How does an antibody hold a surface that is acidic in one place and greasy in the next? Carboxylates give up their water reluctantly and need polar partners in return, while nonpolar side chains need a close fit. Our site, on a glycosyltransferase family 92 protein from Lactuca, poses both problems.

Here is the target: MWHVRLLNTPFNPKVVYDGHPTLFTIKLYHGGEFTKYPDVRYIDGTVNYVDMVDIDEFSVHELDAIMKGFRYGFPPVIYYHFLVPGGDFHFGLRPLGNDQDVANFSQYASEHKVMKVYTECNVRVSGLSILSM

And here is the starting antibody Fv: VH: DVQLQESGPSLVKPSQTLSLTCSVTGDSKRARSLSWIRKFPGNRLEYMGYVRKNGEVTYNPSLKSRISITRDTSKNQYYLDLNSVTTEDTATYYCANGTIVYWGQGTLVTVSA VL: DIVLTQSPATLSVTPGNSVSLSCRASQSLGIFLHWYQQKSHESPRLLIKAITTRASGIPSRFSGSGSGTDFTLSINSVETEDFGMYFCQQRLSKHPTFGGGTKLEIK

Folding the sequences together gives this model.
């Protein structure tokens, strides 16, 4: 039941989702790229908020559907990462590409209600960008 | 995509238990929770309740004394039991995923003496 | 329970014309208002989520609006495949409820 938040819309996930333990918001960083180690940052991207994402229905397929809504094509392959709440890019950035990754992500989402997700387009199938640090 | 299919008897006698099964096939990862909804004659829809994959349930208060929703995650099956039925329980019964996006075909259950 | 009152109960329209369907809630819903369509011999399908957002594959002639307790589903230039039942649904409470429906039929 997710939807993309309109620009300049007041929305407090902790208030809105009170009584809805499975709902959360994704702060989606897209259209940018990660810089190289050792000073890893996400640059040249755009931020959008995706509200009413449900932990019980969330998957990588839902992320792909969200990205299609922003008119991203497939190919190229899109890679997803999330930031552990309170973490930094060196030790807190995690992959979000399979069922185990989604399970790990969902544990944080249930508590924190807002999760940061970063997208990366890689025209090569290797997928070695951030994980090869 | 995910597919949902209801199964069970189409005729149940008053005072008996109505028992239905929802089978989930295809991309079952998209249905980690399962809702039951019924449509009465006259087109009124009623949400009955749901169960999460972890076993947590929420029931419509009007049904709470008579309803049980359970699951068998190894079979991707979900179950509805409605006890002590009357003719007023005659309806088309649907299963849907927890966000009520994917629906089964529905099954008509008639309660008649 | 949160009561949703839909009006009119039946709406007769000639294809090509535009219509609006009303849903009124017994209390403010925030963004927790959704619209479903059910054609004859079919299961319900999600049309509009969170008041205004079209579900995947829904034509742009469908739009939702409203806030608080008053909500509207609009169909611009009704097509023959649009005839059937339309339901609003709230999910603000733990017990989702549906409106009584509006039947859209050919004039």
């Amino acid at each position: 039941m997710w939807h993309v938040r309109l620009l300049n819309t007041p929305f407090n996930p902790k208030v809105v989702y009170d009584g809805h333990p499975t709902l959360f918001t994704i702060k989606l960083y897209h259209g940018g790229e990660f810089t190289k180690y050792p000073d890893v940052r996400y640059i040249d991207g755009t931020v959008n908020y995706v509200d009413m994402v449900d932990i019980d229905e969330f998957s990588v397929h839902e992320l792909d559907a969200i990205m299609k809504g922003f008119r991203y094509g497939f190919p190229p392959v899109i890679y997803y990462h999330f930031l552990v709440p309170g973490g930094d890019f060196h030790f807190g950035l995690r992959p979000l590409g399979n069922d185990q990754d989604v399970a790990n992500f969902s544990q944080y989402a249930s508590e924190h209600k807002v999760m940061k997700v970063y997208t990366e387009c890689n025209v090569r199938v290797s997928g070695l960008s951030i994980l090869s640090m | 995509d995910v597919q949902l299919q209801e199964s069970g008897p189409s005729l149940v006698k008053p005072s008996q238990t109505l028992s239905l099964t929802c089978s989930v096939t295809g991309d079952s990862k998209r249905a980690r929770s399962l809702s039951w909804i019924r449509k009465f004659p006259g087109n009124r829809l009623e949400y009955m309740g749901y169960v999460r994959k972890n076993g947590e349930v929420t029931y419509n208060p009007s049904l709470k004394s008579r309803i049980s929703i359970t699951r068998d995650t190894s079979k991707n099956q979900y179950y509805l039991d409605l006890n002590s039925v009357t003719t007023e329980d005659t309806a088309t019964y649907y299963c849907a995923n927890g966000t009520i996006v994917y629906w089964g075909q529905g099954t008509l259950v008639t309660v008649s003496a | 329970d949160i009561v949703l009152t839909q009006s009119p109960a039946t709406l007769s329209v000639t294809p090509g014309n535009s219509v609006s369907l009303s849903c009124r809630a017994s209390q403010s819903l925030g963004i927790f208002l959704h619209w479903y369509q059910q054609k004859s011999h079919e299961s319900p399908r999600l049309l509009i989520k969170a008041i205004t957002t079209r579900a995947s594959g829904i034509p742009s002639r469908f739009s939702g609006s409203g806030s608080g307790t008053d909500f509207t589903l609009s169909i611009n230039s009704v097509e023959t495949e649009d005839f059937g039942m339309y339901f609003c649904q709230q999910r603000l409470s733990k017990h989702p409820t549906f409106g009584g429906g509006t039947k859209l039929e050919i004039k």

The structures and binding effects we will discuss, however plausible, are computed predictions rather than measurements. Binder residues carry HC for heavy chain or LC for light chain, and unlabelled residues belong to the target. Numbering runs sequentially along each chain, without an antibody numbering scheme. Each mutant is compared with the parent sequence, meaning the best design so far.

## Mutant 1

We begin in CDR-L1, with LC isoleucine 31 to glycine and LC phenylalanine 32 to proline. The isoleucine rests against Phe11 and Met52, and the phenylalanine against Val16, His20, Leu23 and Met52.

Here is the call: predicted binding is sharply down. The mutant has no reliable pose, so we cannot read its contacts. Removing so much nonpolar surface while altering backbone flexibility probably undermines the loop's fit.

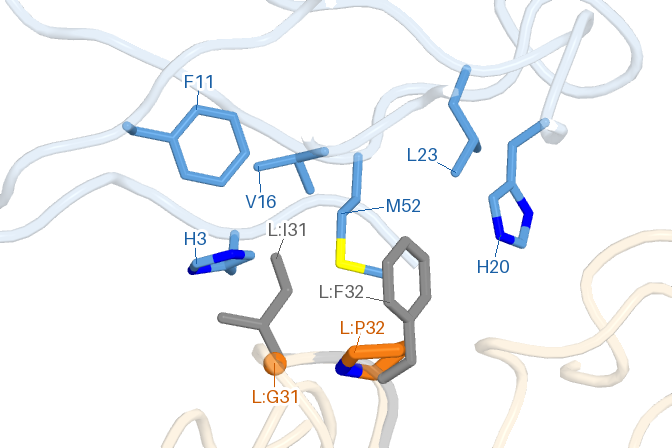
LC isoleucine 31 to glycine and phenylalanine 32 to proline are overlaid on the parent's pose near Phe11, Val16 and Met52, with old side chains gray, new ones orange and target residues blue. These views use one predicted model apiece and draw its polar contacts as dashes; only those that persist from model to model count as bonds in the text.

## Mutant 2

Now take HC threonine 99 to valine and LC leucine 33 to phenylalanine. The threonine, in CDR-H3, lies against Asp54 and Glu57; the leucine makes no lasting target contact.

Predicted affinity goes up, and both replacements enter the parent sequence. HC Val99 keeps the same neighbours, and LC Phe33 stays off the target. HC Ser33 switches its hydrogen bond from Glu57 to Asp56, while HC Arg30 leaves His61. Swapping a hydroxyl for a methyl may make burial cheaper, though the phenylalanine could be helping indirectly.

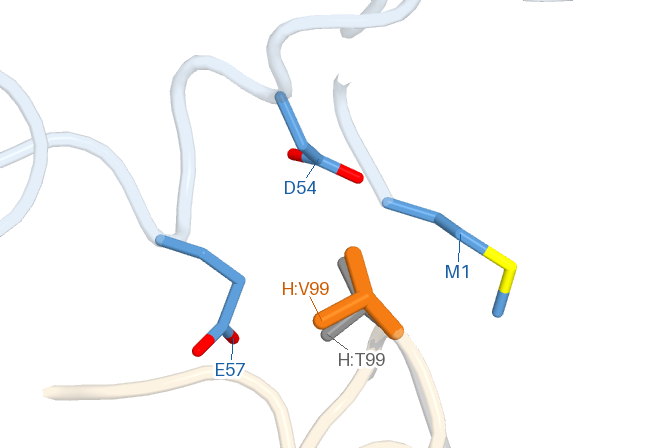
HC threonine 99 to valine is shown with Met1, Asp54 and Glu57.

## Mutant 3

Next come HC lysine 53 to arginine and LC phenylalanine 32 to isoleucine. The lysine lies against Asp56 and hydrogen-bonds to it through its own backbone. The phenylalanine spans Val16, His20, Leu23 and Met52.

Compared with the parent sequence, this mutant shows a large loss of predicted affinity. HC Arg53 preserves the lysine's contacts, but LC Ile32 misses Leu23 and LC Ile31 loses Met52. Despite new contacts with Met1 and His20, the HC Ser33 bond to Asp56 also goes. I suspect that a branched side chain covers this patch less well than a flat ring.

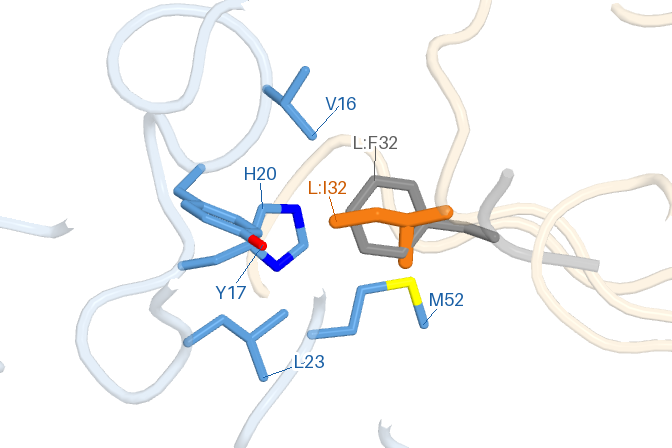
LC phenylalanine 32 to isoleucine is shown with Val16, His20, Leu23 and Met52.

## Mutant 4

Within CDR-H3, consider HC valine 99 to tyrosine and HC tyrosine 102 to phenylalanine. The valine touches Asp54 and Glu57, while position 102 has no steady partner on the target.

The prediction is for weaker binding. Yet HC Tyr99 keeps those contacts, reaches Met1 and hydrogen-bonds to the Asp54 backbone. HC Phe102 remains uninvolved, and HC Ser33 swings back from Asp56 to Glu57. The contacts offer no clear explanation for the loss.

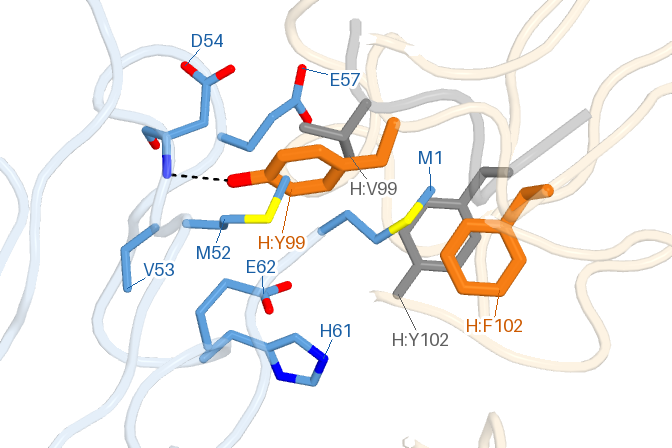
HC valine 99 to tyrosine and tyrosine 102 to phenylalanine are shown with target residues including Met1, Asp54 and Glu57.

## Mutant 5

On the light chain, we have LC isoleucine 31 to proline and LC arginine 91 to serine. The isoleucine meets Phe11 and Met52, and the arginine just grazes Met1 and His20.

The computed affinity rises, so we carry both forward. LC Pro31 now sits against Val16 and Met52, and LC Ser91 only brushes His20. Proline may steady the loop while supplying nonpolar surface, or serine may relieve the cost of a bulky, poorly paired charge. This pair cannot separate those possibilities.

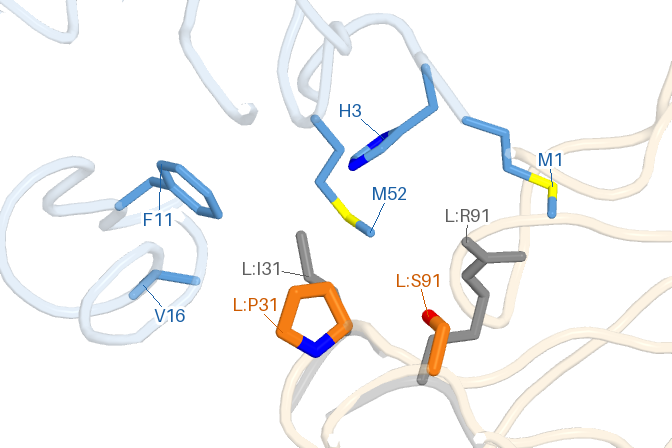
LC isoleucine 31 to proline and arginine 91 to serine are shown with Met1, His3, Phe11, Val16 and Met52.

## Mutant 6

Here the replacements are HC serine 33 to glycine and LC proline 96 to tyrosine. The serine hydrogen-bonds to Asp56; the proline has no persistent target contact.

Against the parent sequence, the mutant loses predicted affinity. HC Gly33 offers a backbone hydrogen bond to Glu57 instead, and LC Tyr96 finds no partner. Losing the hydroxyl beside Asp56 may matter, but both replacements could also loosen their loops.

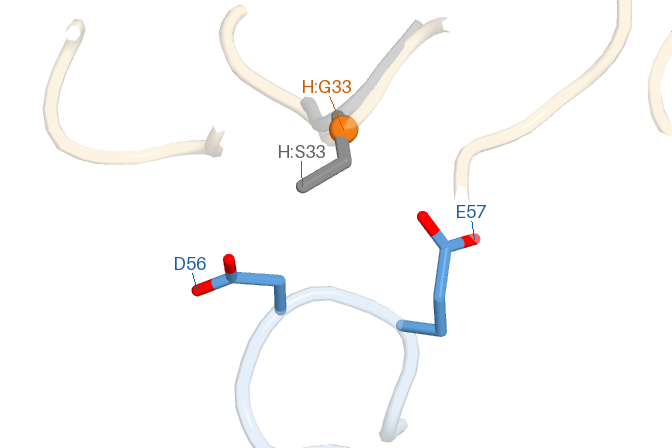
HC serine 33 to glycine is shown with Asp56 and Glu57.

## Mutant 7

Now consider HC serine 28 to alanine and HC glycine 98 to aspartate. The serine skims the target's Asp99, and the glycine's backbone hydrogen-bonds to Glu57.

The call is a steep drop in predicted binding. HC Ala28 has no steady contact. HC Asp98 presses a negative charge against Glu57, which loses its hydrogen bonds from both that position and HC Asn97. Repulsion between carboxylates is the likely cause.

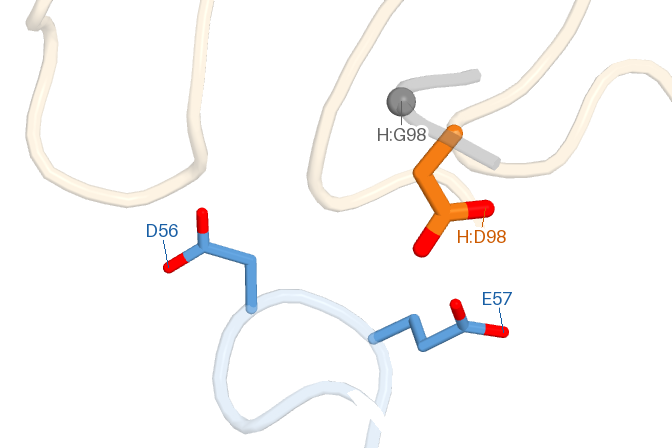
HC glycine 98 to aspartate is shown with Asp56 and Glu57.

## Mutant 8

We pair HC valine 99 to tyrosine with LC phenylalanine 32 to serine. In the current parent, the valine touches Met1, Asp54 and Glu57, and the phenylalanine still covers Val16, His20, Leu23 and Met52.

Modelled affinity falls. HC Tyr99 adds Trp2 and a bond to the Asp54 backbone, but LC Ser32 hardly reaches even Met52. LC Pro31 shifts from Val16 and Met52 to His3, which LC Thr53 releases. The uncovered nonpolar patch plausibly outweighs anything the tyrosine gains.

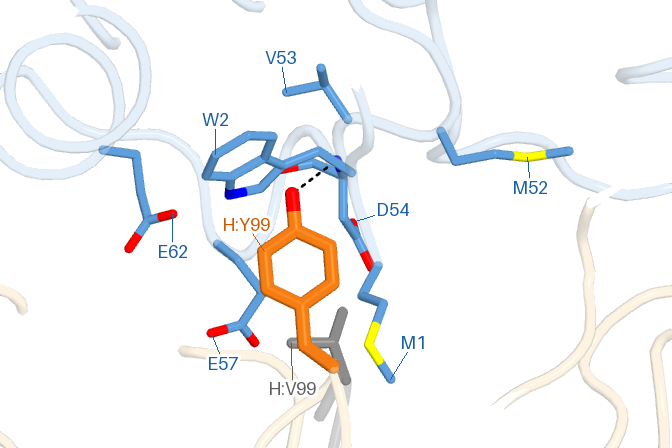
HC valine 99 to tyrosine is shown with target residues including Met1, Trp2, Asp54 and Glu57.

## Mutant 9

Take LC phenylalanine 32 to methionine, together with LC serine 91 to arginine, the starting residue. The ring lies across Val16, His20, Leu23 and Met52, and the serine brushes His20.

Relative to the parent sequence, we see lower predicted affinity. LC Met32 retains only His20 and Met52, and LC Arg91 again just grazes Met1 and His20. LC Pro31 loses Val16, LC Thr53 loses His3, and the HC Arg32 salt bridge to Glu57 disappears. Being nonpolar seems insufficient at LC 32, although the arginine may share the blame.

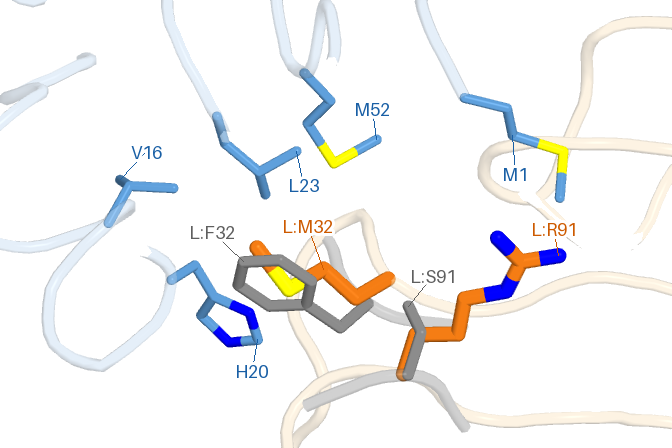
LC phenylalanine 32 to methionine and serine 91 to arginine are shown with Met1, Val16, His20, Leu23 and Met52.

## Mutant 10

At the acidic patch, we have HC arginine 32 to lysine and HC arginine 52 to histidine. The first arginine forms a salt bridge with Glu57; the second forms one with Asp56 and leans on Thr22.

The predicted effect on binding is a large decline, and no trustworthy pose emerges. Lysine keeps the charge but lacks arginine's broad hydrogen-bonding head, while histidine is shorter and mostly neutral. Either could weaken the hold on these acids.

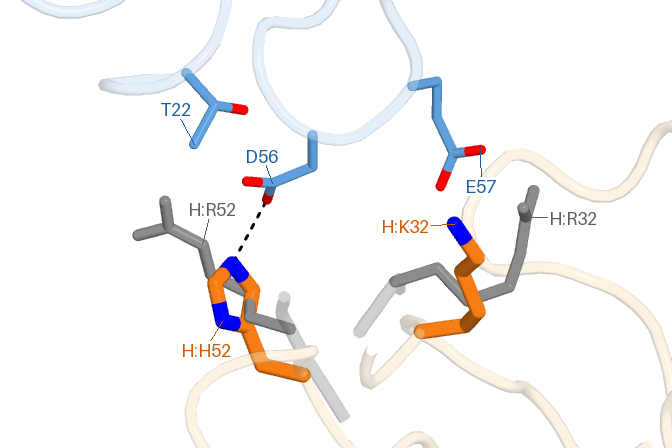
HC arginine 32 to lysine and arginine 52 to histidine are shown with Thr22, Asp56 and Glu57.

## Mutant 11

Next are HC lysine 29 to arginine and LC leucine 92 to tyrosine. The lysine hydrogen-bonds to the Phe58 backbone, and the leucine's backbone bonds to His20.

Computed affinity moves down. LC Tyr92 keeps the backbone bond. HC Arg29 engages His61 and Asp99, and HC Arg30 pairs with Glu62. But Glu57, while gaining HC Ser33, loses HC Arg32, HC Asn97 and HC Gly98. Those outlying salt bridges appear to be a poor trade for the network around Glu57.

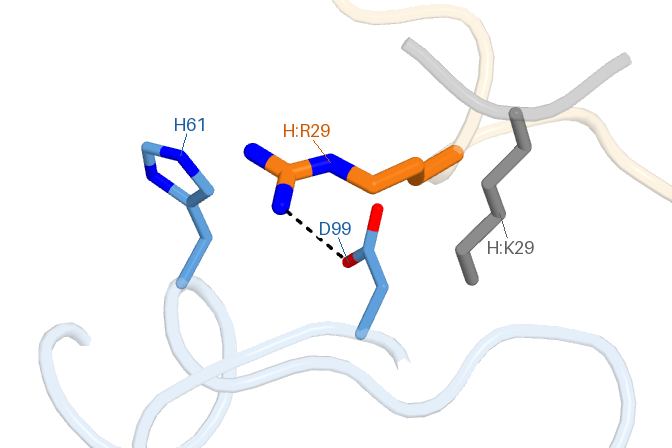
HC lysine 29 to arginine is shown with His61 and Asp99, with the parent overlaid on the mutant's pose.

## Mutant 12

Now we take HC lysine 29 to glutamine and HC arginine 52 to serine. The lysine bonds to the Phe58 backbone, while the arginine contacts Thr22 and pairs with Asp56.

Beside the parent sequence, this mutant is predicted to bind more weakly. HC Gln29 only skims Asp99, and HC Ser52 scarcely reaches Asp56. HC Tyr50 steps in at Asp56, HC Ser33 bonds to Glu57 and HC Arg30 pairs with Glu62, but HC Arg32 and HC Asn97 release Glu57. The new bonds probably cannot offset removing positive charge beside an acidic surface.

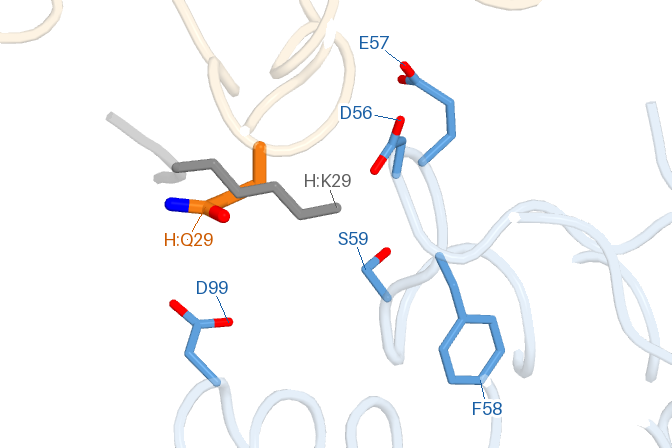
HC lysine 29 to glutamine is shown with Asp56, Glu57, Phe58, Ser59 and Asp99.

## Mutant 13

Consider HC valine 99 to proline and LC proline 31 to tyrosine. The valine meets Met1, Asp54 and Glu57; the light-chain proline meets Val16 and Met52.

Here the call is reduced binding in the model. HC Pro99 touches only Glu57, and LC Tyr31 turns to His3 and Phe11. Glu57 gains a bond from HC Ser33 but loses the one from HC Gly98, perhaps because the adjacent proline reshapes the backbone. Lost packing on either chain could also contribute.

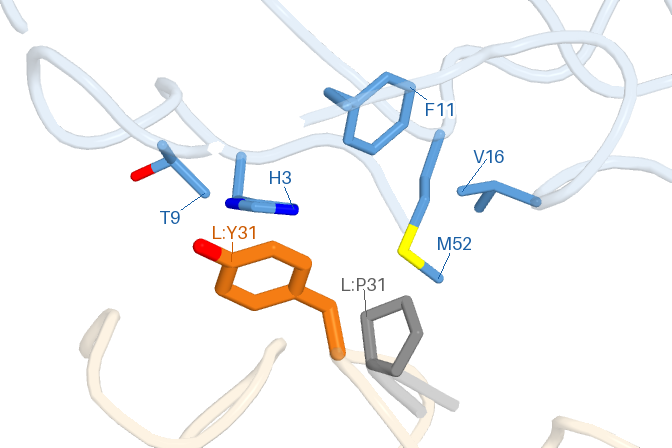
LC proline 31 to tyrosine is shown with His3, Phe11, Val16 and Met52.

## Mutant 14

We turn to HC serine 33 to arginine and HC valine 99 to threonine. The serine bonds to Asp56, and the valine lies against Met1, Asp54 and Glu57.

Predicted affinity is down. HC Thr99 keeps the valine's neighbours, HC Arg33 forms salt bridges with Asp54 and Asp56, and HC Lys29 gains one with Asp99. However, HC Arg32 trades Glu57 for the Asp56 backbone, HC Arg52 leaves Thr22, and HC Lys53 no longer rests against Asp56. The added arginine may crowd its neighbours, and restoring the threonine hydroxyl may carry its own cost.

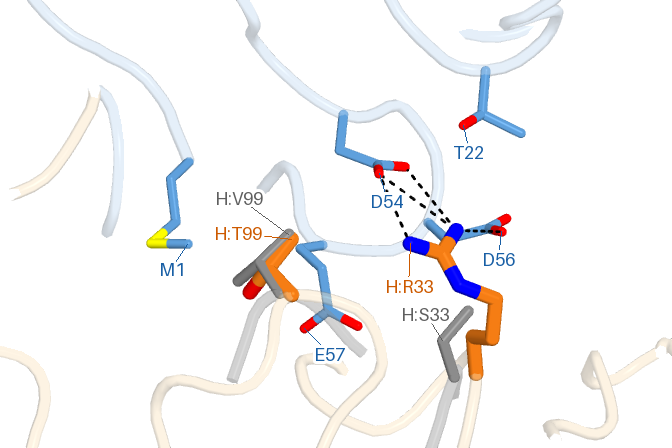
HC serine 33 to arginine and valine 99 to threonine are shown with Met1, Thr22, Asp54, Asp56 and Glu57.

## What the target asks of a binder

The best design overall is mutant 5: VH: DVQLQESGPSLVKPSQTLSLTCSVTGDSKRARSLSWIRKFPGNRLEYMGYVRKNGEVTYNPSLKSRISITRDTSKNQYYLDLNSVTTEDTATYYCANGVIVYWGQGTLVTVSA VL: DIVLTQSPATLSVTPGNSVSLSCRASQSLGPFFHWYQQKSHESPRLLIKAITTRASGIPSRFSGSGSGTDFTLSINSVETEDFGMYFCQQSLSKHPTFGGGTKLEIK

It carries HC threonine 99 to valine, LC isoleucine 31 to proline, LC leucine 33 to phenylalanine and LC arginine 91 to serine. It is predicted to bind far better than the starting antibody, with moderate confidence in the modelled interface.

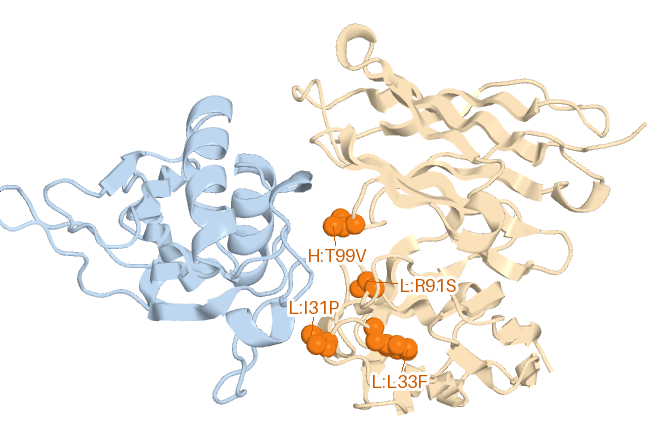
The whole final complex is shown with the target pale blue, the binder pale orange and side chains that differ from the start as orange spheres.

Because replacements always come in pairs, preferences at single positions remain inferences. On the acidic side, the predictions favor HC Arg32 at Glu57 and HC Arg52 at Asp56, supported by small hydrogen-bond donors: HC Ser33, HC Asn97 and the backbone of HC Gly98. They also favor keeping HC Lys29 beside the Phe58 backbone, and a compact nonpolar valine at HC 99.

On the greasy side, they favor the ring of LC Phe32 across Val16, His20, Leu23 and Met52, with compact LC Pro31 alongside and a small serine at LC 91. LC His34, LC Leu46, LC Lys49, LC Ala50 and LC Thr53 hold the stretch from Met1 to His3, though no mutant tests them.

The predictions argue against placing an acid beside Glu57, giving up the ring at LC 32, or shortening the arginines that face the carboxylates. They also discourage extra bulk or salt bridges that cost the existing bonds to Asp56 and Glu57.